# Side-chain chemistry of a nanobody against a RelE/ParE family toxin

The site on this type II toxin-antitoxin system RelE/ParE family toxin from Streptosporangiales posed a mixed chemical problem. Leucine, isoleucine and methionine lay among arginines and acidic residues, so a binder had to cover nonpolar surface while accommodating charged groups that are costly to strip of water.

Target sequence: MYAVHVGSEVAEAQIDDLSDPEVDVLLEIYEVLRLTPGNGRMLSPRGNMYVWDYKGISVTYILLAEQGEVAVLRVDRFPV

Starting nanobody (VHH): QVQLVESGGGMVQPGGSLRLSCAASGFTISDYEMAWVRRAPGKGPEWVSTIDPSGDGTYYADSVKGRFTISRDNAKNTLYLQMNSLKPEDTALYYCARYEVDGDGIEIPDDLYWGQGTQVTVSS

The two are predicted to dock like this:
Amino acid sequence: MYAVHVGSEVAEAQIDDLSDPEVDVLLEIYEVLRLTPGNGRMLSPRGNMYVWDYKGISVTYILLAEQGEVAVLRVDRFPV
Amino acid sequence: QVQLVESGGGMVQPGGSLRLSCAASGFTISDYEMAWVRRAPGKGPEWVSTIDPSGDGTYYADSVKGRFTISRDNAKNTLYLQMNSLKPEDTALYYCARYEVDGDGIEIPDDLYWGQGTQVTVSS
Repeated sequence: MYAVHVGSEVAEAQIDDLSDPEVDVLLEIYEVLRLTPGNGRMLSPRGNMYVWDYKGISVTYILLAEQGEVAVLRVDRFPV
Repeated sequence: QVQLVESGGGMVQPGGSLRLSCAASGFTISDYEMAWVRRAPGKGPEWVSTIDPSGDGTYYADSVKGRFTISRDNAKNTLYLQMNSLKPEDTALYYCARYEVDGDGIEIPDDLYWGQGTQVTVSS
């Protein structure tokens, strides 16, 4: 199980701007990232930056496998 | 403050070409790994291309290899994406992204920045 935390000021600001239903979606994404963060879509050629999409929210994160941590870098909306 | 402003998008027919630009301010692009990321309708971000800080290492997603070329002009602090032989599946909002320089992915970056994007539409 991974420790998920917000790892950037960009992500903090984006999260502060979410509506209550969007926060609920984010919390569901966090549950996935606690369990299987390696199943995300890779966003870099080095393979340590990933994206998880769910219900109009995209979470971009760094997987620190040796530390057992996930650092959230961005939380973006996208049209569904 | 860090800013990235993408431009050069538009509507083209299949087989056409576009050149995207990304004007950066608040940092020096040659100090960072820079990338192009795209978002197709109804989907999240997809990596397209990366250029290393040295400028010697360029990398491409399989879907764009041989058709797209990433480059930069350090004097203008500007990143480019030359897109040739465009296909309908290349239709997307294209973002310029600054990745943190780590080399091996061990450090936690401070922030991931990208711009507002520029729309590319490939339609017959």

Every structure and effect described here came from a prediction model, and none was measured. Numbering is sequential along each chain rather than following an antibody scheme. Each trial was made on, and compared with, the working design, meaning the best variant up to that point.

## Trial 1: D110L

In silico, the D110L variant's affinity was on par with the starting design's. In CDR3, binder D110 had only grazed target S8, and leucine only grazed target L73. Neighbouring binder D111 lost its hydrogen bond to the backbone of target E9 but also moved clear of that residue's negative charge, changes that may have offset each other. The replacement was not kept.

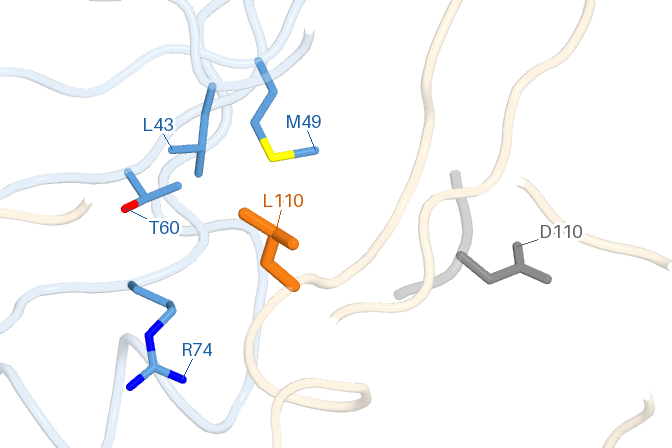
D110L with the old binder laid onto the new pose, showing the old side chain in gray, the new one in orange and target L43, M49, T60 and R74 in blue. In every panel, a dashed line is a polar contact in that particular model; the text follows the consensus of the predictions, so the two can differ.

## Trial 2: I29F

I'd call I29F a winner for predicted binding. Neither side chain at this CDR1 position made steady contact with the target, but binder D52 gained a salt bridge with target R46. The larger phenylalanine may have altered packing within the nanobody, although the contacts offered no direct explanation. I29F entered the working design.

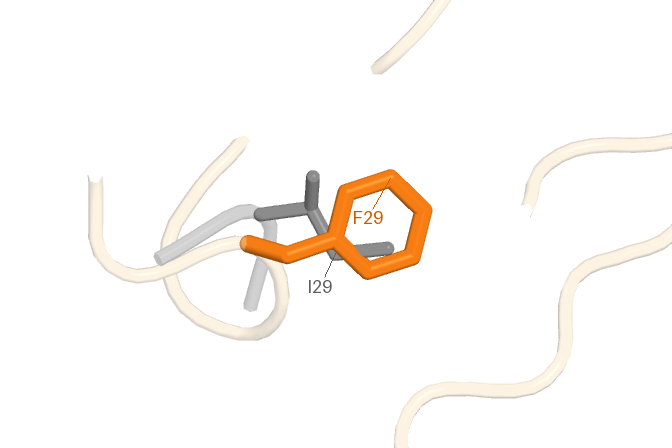
I29F, with no target residue close enough to be drawn.

## Trial 3: Y99D

Y99D appeared highly detrimental to modelled binding. In CDR3, binder Y99 had hydrogen-bonded to the backbone of target L43 and rested against target L43, S44 and M49. With aspartate, the nanobody could no longer be placed reliably. A short, charged side chain probably could neither cover that patch nor reproduce the hydrogen bond, and tyrosine stayed.

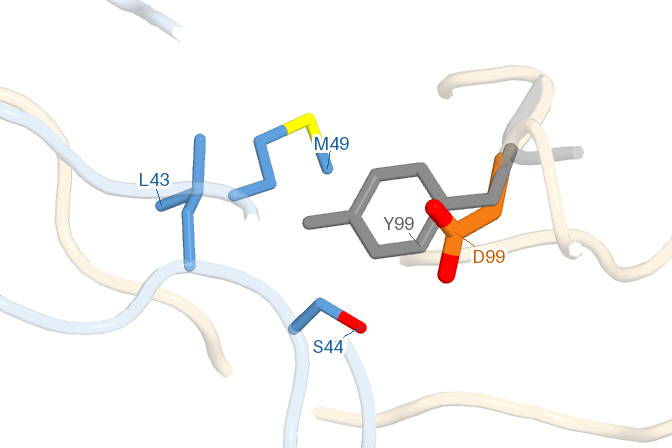
Y99D laid onto the earlier design's pose, beside target L43, S44 and M49.

## Trial 4: P109L/L112Q

The computed affinity of P109L/L112Q fell far below that of the working design. Binder P109 had lain against target I62 and L73, while binder L112 had covered target T60, L73 and R74 and made a backbone hydrogen bond to that arginine. The variant yielded no trustworthy complex. Losing proline's rigidity or placing a polar amide on these strands could each have been responsible. Both replacements were dropped.

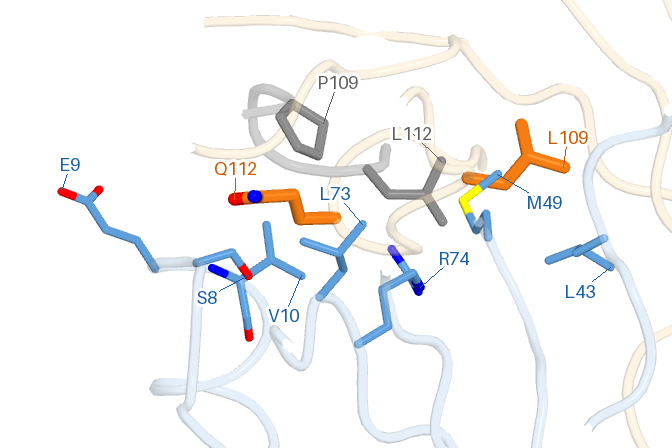
P109L/L112Q laid onto the earlier design's pose, with target residues including V10, M49, L73 and R74.

## Trial 5: E100F

I'd call E100F a big winner for predicted binding. Binder E100 had lacked a steady partner, whereas phenylalanine settled against M49 and I62 on the target's strands. The gain plausibly came from burying these hydrophobic side chains under a ring, a job for which a carboxylate is poorly suited. The working design now carried I29F/E100F.

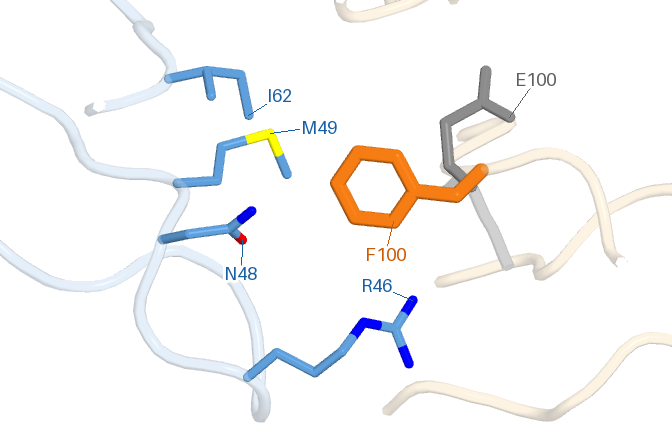
E100F beside target R46, N48, M49 and I62.

## Trial 6: Y99D

Repeated on the new working design, Y99D again appeared severely detrimental to predicted binding. Tyrosine had still held the backbone of target L43 and covered target L43, S44 and M49, and aspartate again left the binding orientation uncertain. The added contacts of binder F100 evidently could not compensate, and the replacement was discarded.

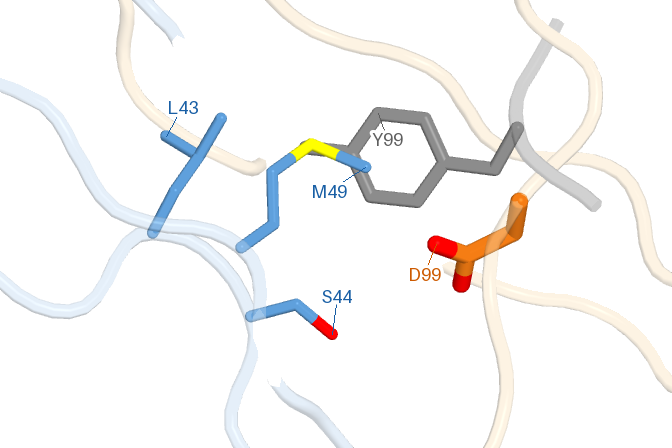
Y99D beside target L43, S44 and M49.

## Trial 7: Y99W/F100S

In silico, the Y99W/F100S variant's affinity declined steeply relative to the working design. Tryptophan still covered target L43, S44 and M49 but lacked tyrosine's hydrogen bond, and serine gave up the contacts with target M49 and I62. Binder P45 also parted from target S58, and binder Y59 from target P45. The cost could not be divided between the two replacements, and neither was kept.

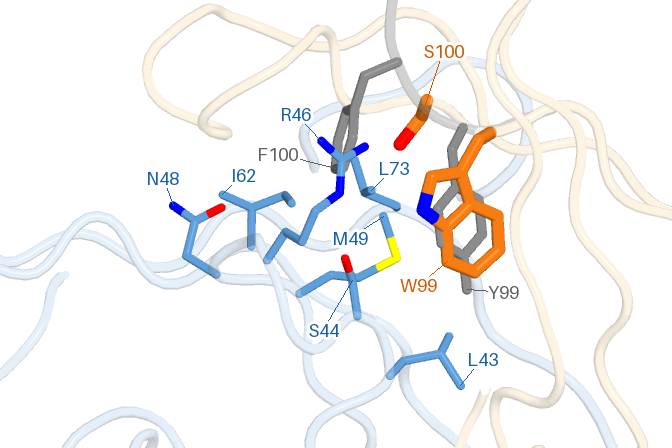
Y99W/F100S with target residues including L43, S44, M49 and I62.

## Trial 8: Y99V

I'd call Y99V a heavy loser for modelled binding. Where tyrosine had engaged target L43, S44 and M49, valine gave no dependable arrangement of the two chains. Since valine is uncharged, aspartate's charge was probably not the whole problem earlier, and the position seemed to need reach and surface area. The working design was unchanged.

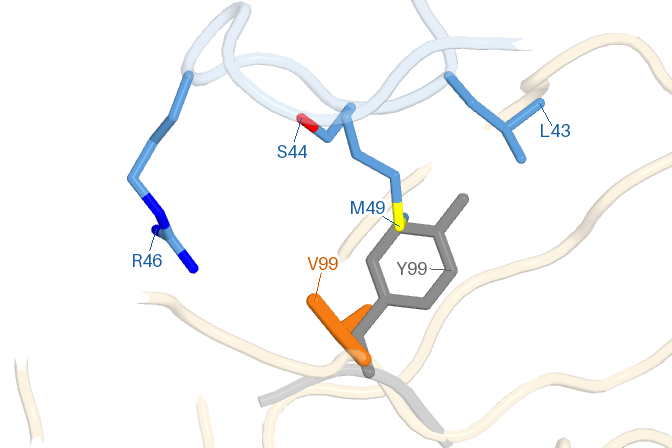
Y99V laid onto the earlier design's pose, near target L43, S44, R46 and M49.

## Trial 9: T50E/L112Q

T50E/L112Q appeared strongly detrimental to computed binding. In CDR2, binder T50 had sat against target P45, but glutamate only skimmed target S44, P45 and R46. Glutamine retained none of binder L112's contacts with target M49, T60, L73 and R74. The nanobody shifted, bringing its R39 near the like-charged target R74 and taking its F100 off target M49.

Both trials containing L112Q fared badly, suggesting a need for a nonpolar side chain there, though neither isolated it. The pair was dropped.

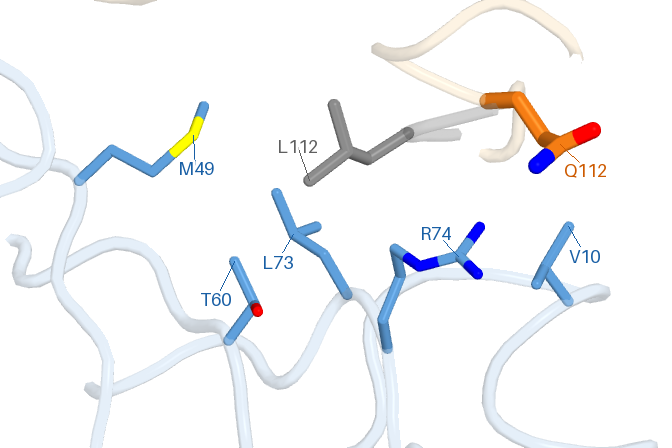
The L112Q replacement beside target V10, M49, T60, L73 and R74.

## Trial 10: Y99F

The Y99F variant's predicted affinity declined relative to the working design. The ring stayed against target S44 and M49, but without the hydroxyl it lost both the hydrogen bond and the packing with target L43. Binder L112 also lost touch with target M49. The penalty was smaller than with aspartate or valine, implying that ring and hydroxyl each contributed. Tyrosine was retained.

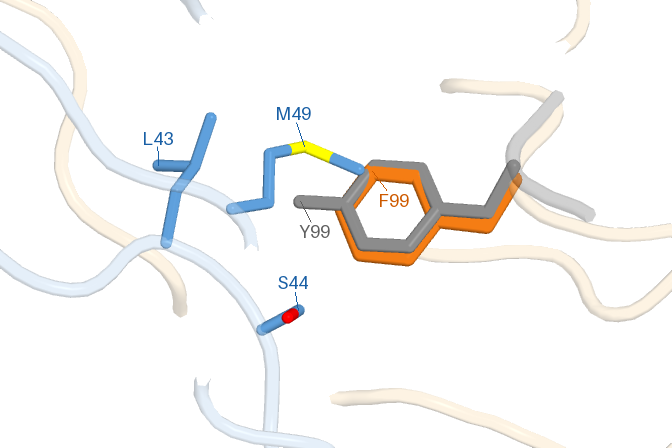
Y99F beside target L43, S44 and M49.

## Trial 11: D111Y

D111Y was a loser by a wide margin for predicted binding. Binder D111 had hydrogen-bonded to the backbone of target E9 and V10, at the start of a helix. Exposed amide groups at a helix start suit a carboxylate, which may have outweighed repulsion from the target E9 side chain. Tyrosine lost both bonds and leaned on target L73 instead, while binder P45 left target S58. Aspartate stayed.

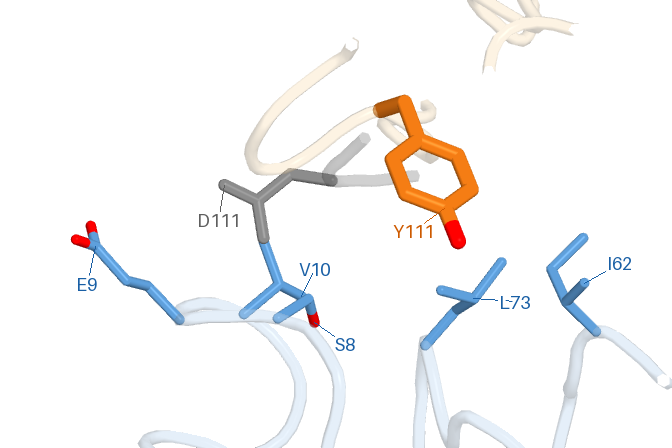
D111Y with target S8, E9, V10, I62 and L73.

## Trial 12: Y99L

Y99L appeared very detrimental to modelled binding. Leucine made no hydrogen bond to target L43 and merely brushed target S44 and M49. Hydrophobicity alone thus seemed insufficient, as a branched side chain covered this patch less well than a flat ring. It was not carried forward.

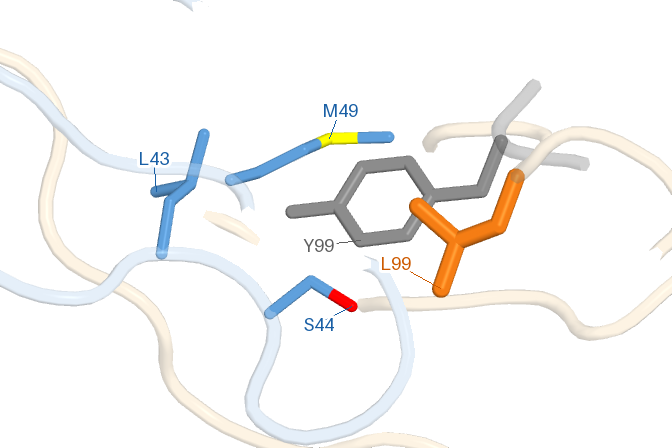
Y99L beside target L43, S44 and M49.

## Trial 13: Y113D

In silico, the Y113D variant's affinity dropped sharply from the working design's. Binder Y113 had rested on target V10, whereas aspartate hardly reached target V10 or R74, and binder D111 lost its hydrogen bond to target E9. A new salt bridge from binder R39 to target D76 and a contact between binder I106 and target L64 did not make up the difference. Uncovering the valine was a likely cost, and the replacement was rejected.

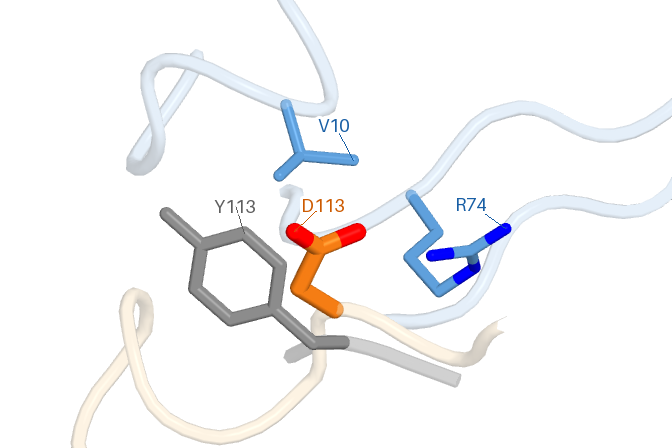
Y113D beside target V10 and R74.

## Trial 14: D111T

I'd call D111T a major loser for expected binding. Threonine lay against target S8 and V10 but made neither of aspartate's hydrogen bonds to the backbone of target E9 and V10. Binder P45 again left target S58. A small and a large side chain had now both fared poorly, pointing to the missing carboxylate more than to size. The working design kept D111.

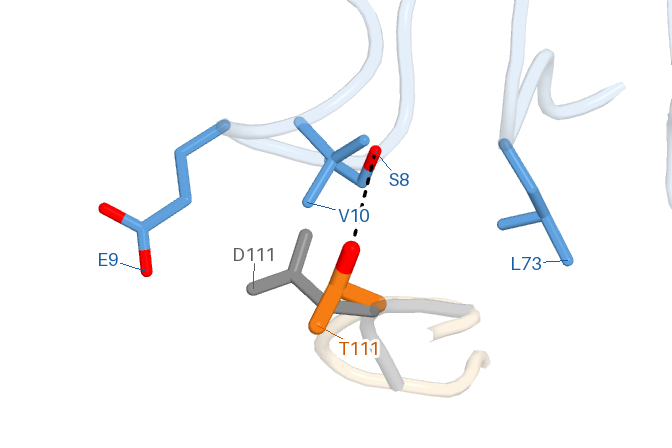
D111T with target S8, E9, V10 and L73.

## Trial 15: Y113R

Y113R appeared highly detrimental to predicted binding. Arginine still contacted target V10, as tyrosine had, but binder F100 lost target M49. With either charge disfavored at binder position 113, a neutral ring seemed the better partner for the valine, and perhaps also helped hold CDR3 in shape. The replacement was dropped.

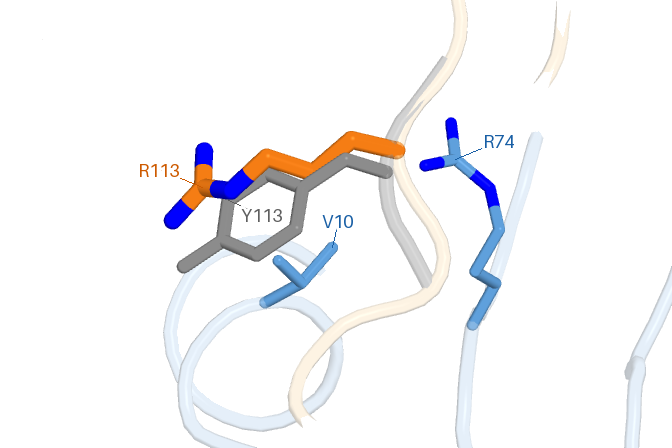
Y113R beside target V10 and R74.

## Trial 16: I106Y/Y113F

In silico, the I106Y/Y113F variant's affinity improved over the working design's. Binder I106 had made no lasting target contact. Tyrosine there spread over target S44, R46, N48 and M49, hydrogen-bonding to the serine and, through its backbone, to the asparagine. Binder F113 preserved the contact with target V10. The new contacts suggested I106Y as the source of the gain, but neither replacement was tested alone. Both were kept.

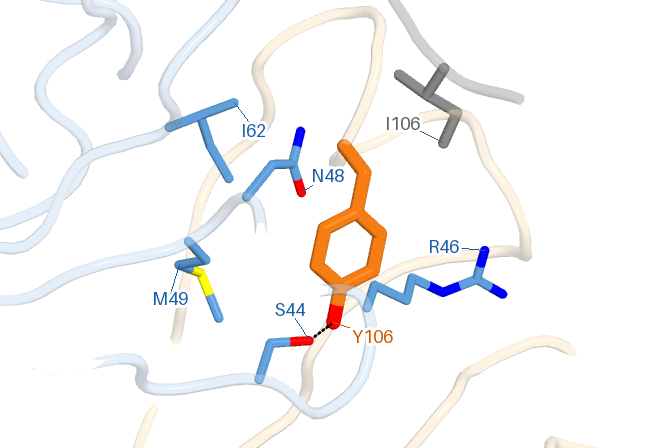
I106Y with the old binder laid onto the new pose, beside target S44, R46, N48, M49 and I62.

## The best design

The best design overall carried I29F/E100F/I106Y/Y113F and was predicted to bind far better than the start, with a confidently modelled interface.

Final sequence: QVQLVESGGGMVQPGGSLRLSCAASGFTFSDYEMAWVRRAPGKGPEWVSTIDPSGDGTYYADSVKGRFTISRDNAKNTLYLQMNSLKPEDTALYYCARYFVDGDGYEIPDDLFWGQGTQVTVSS

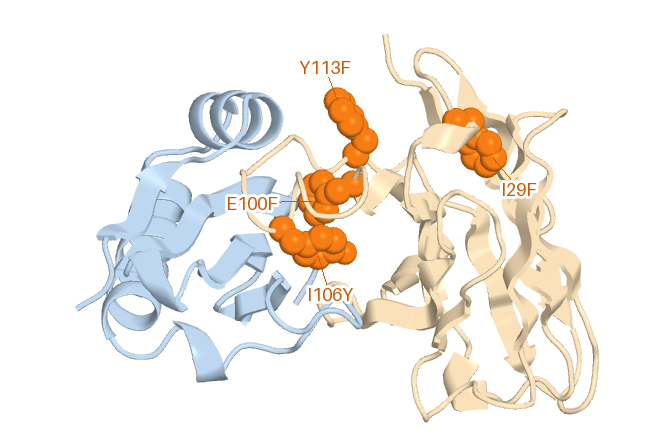
The whole final complex, with the target in pale blue, the binder in pale orange and the side chains that differ from the start as orange spheres.

## What this target wants from a binder

The predictions favored an aromatic-rich CDR3 anchored by hydrogen bonds to the target backbone. Binder position 99 preferred tyrosine, with its ring on target S44 and M49 and its hydrogen bond to target L43. Binder position 100 favored phenylalanine over target M49 and I62, and position 111 favored aspartate at the helix start formed by target E9 and V10. A neutral aromatic at binder position 113 suited target V10.

Evidence for binder Y106, P109 and L112 came only from paired replacements, while binder F29 seemed to help indirectly. Binder E33, P45, W47, T50, Y59 and W114 completed the interface, but none was varied alone.

The predictions disfavored non-aromatic side chains at binder position 99, loss of the carboxylate at 111, either charge at 113 and, less certainly, polar side chains at 100 and 112.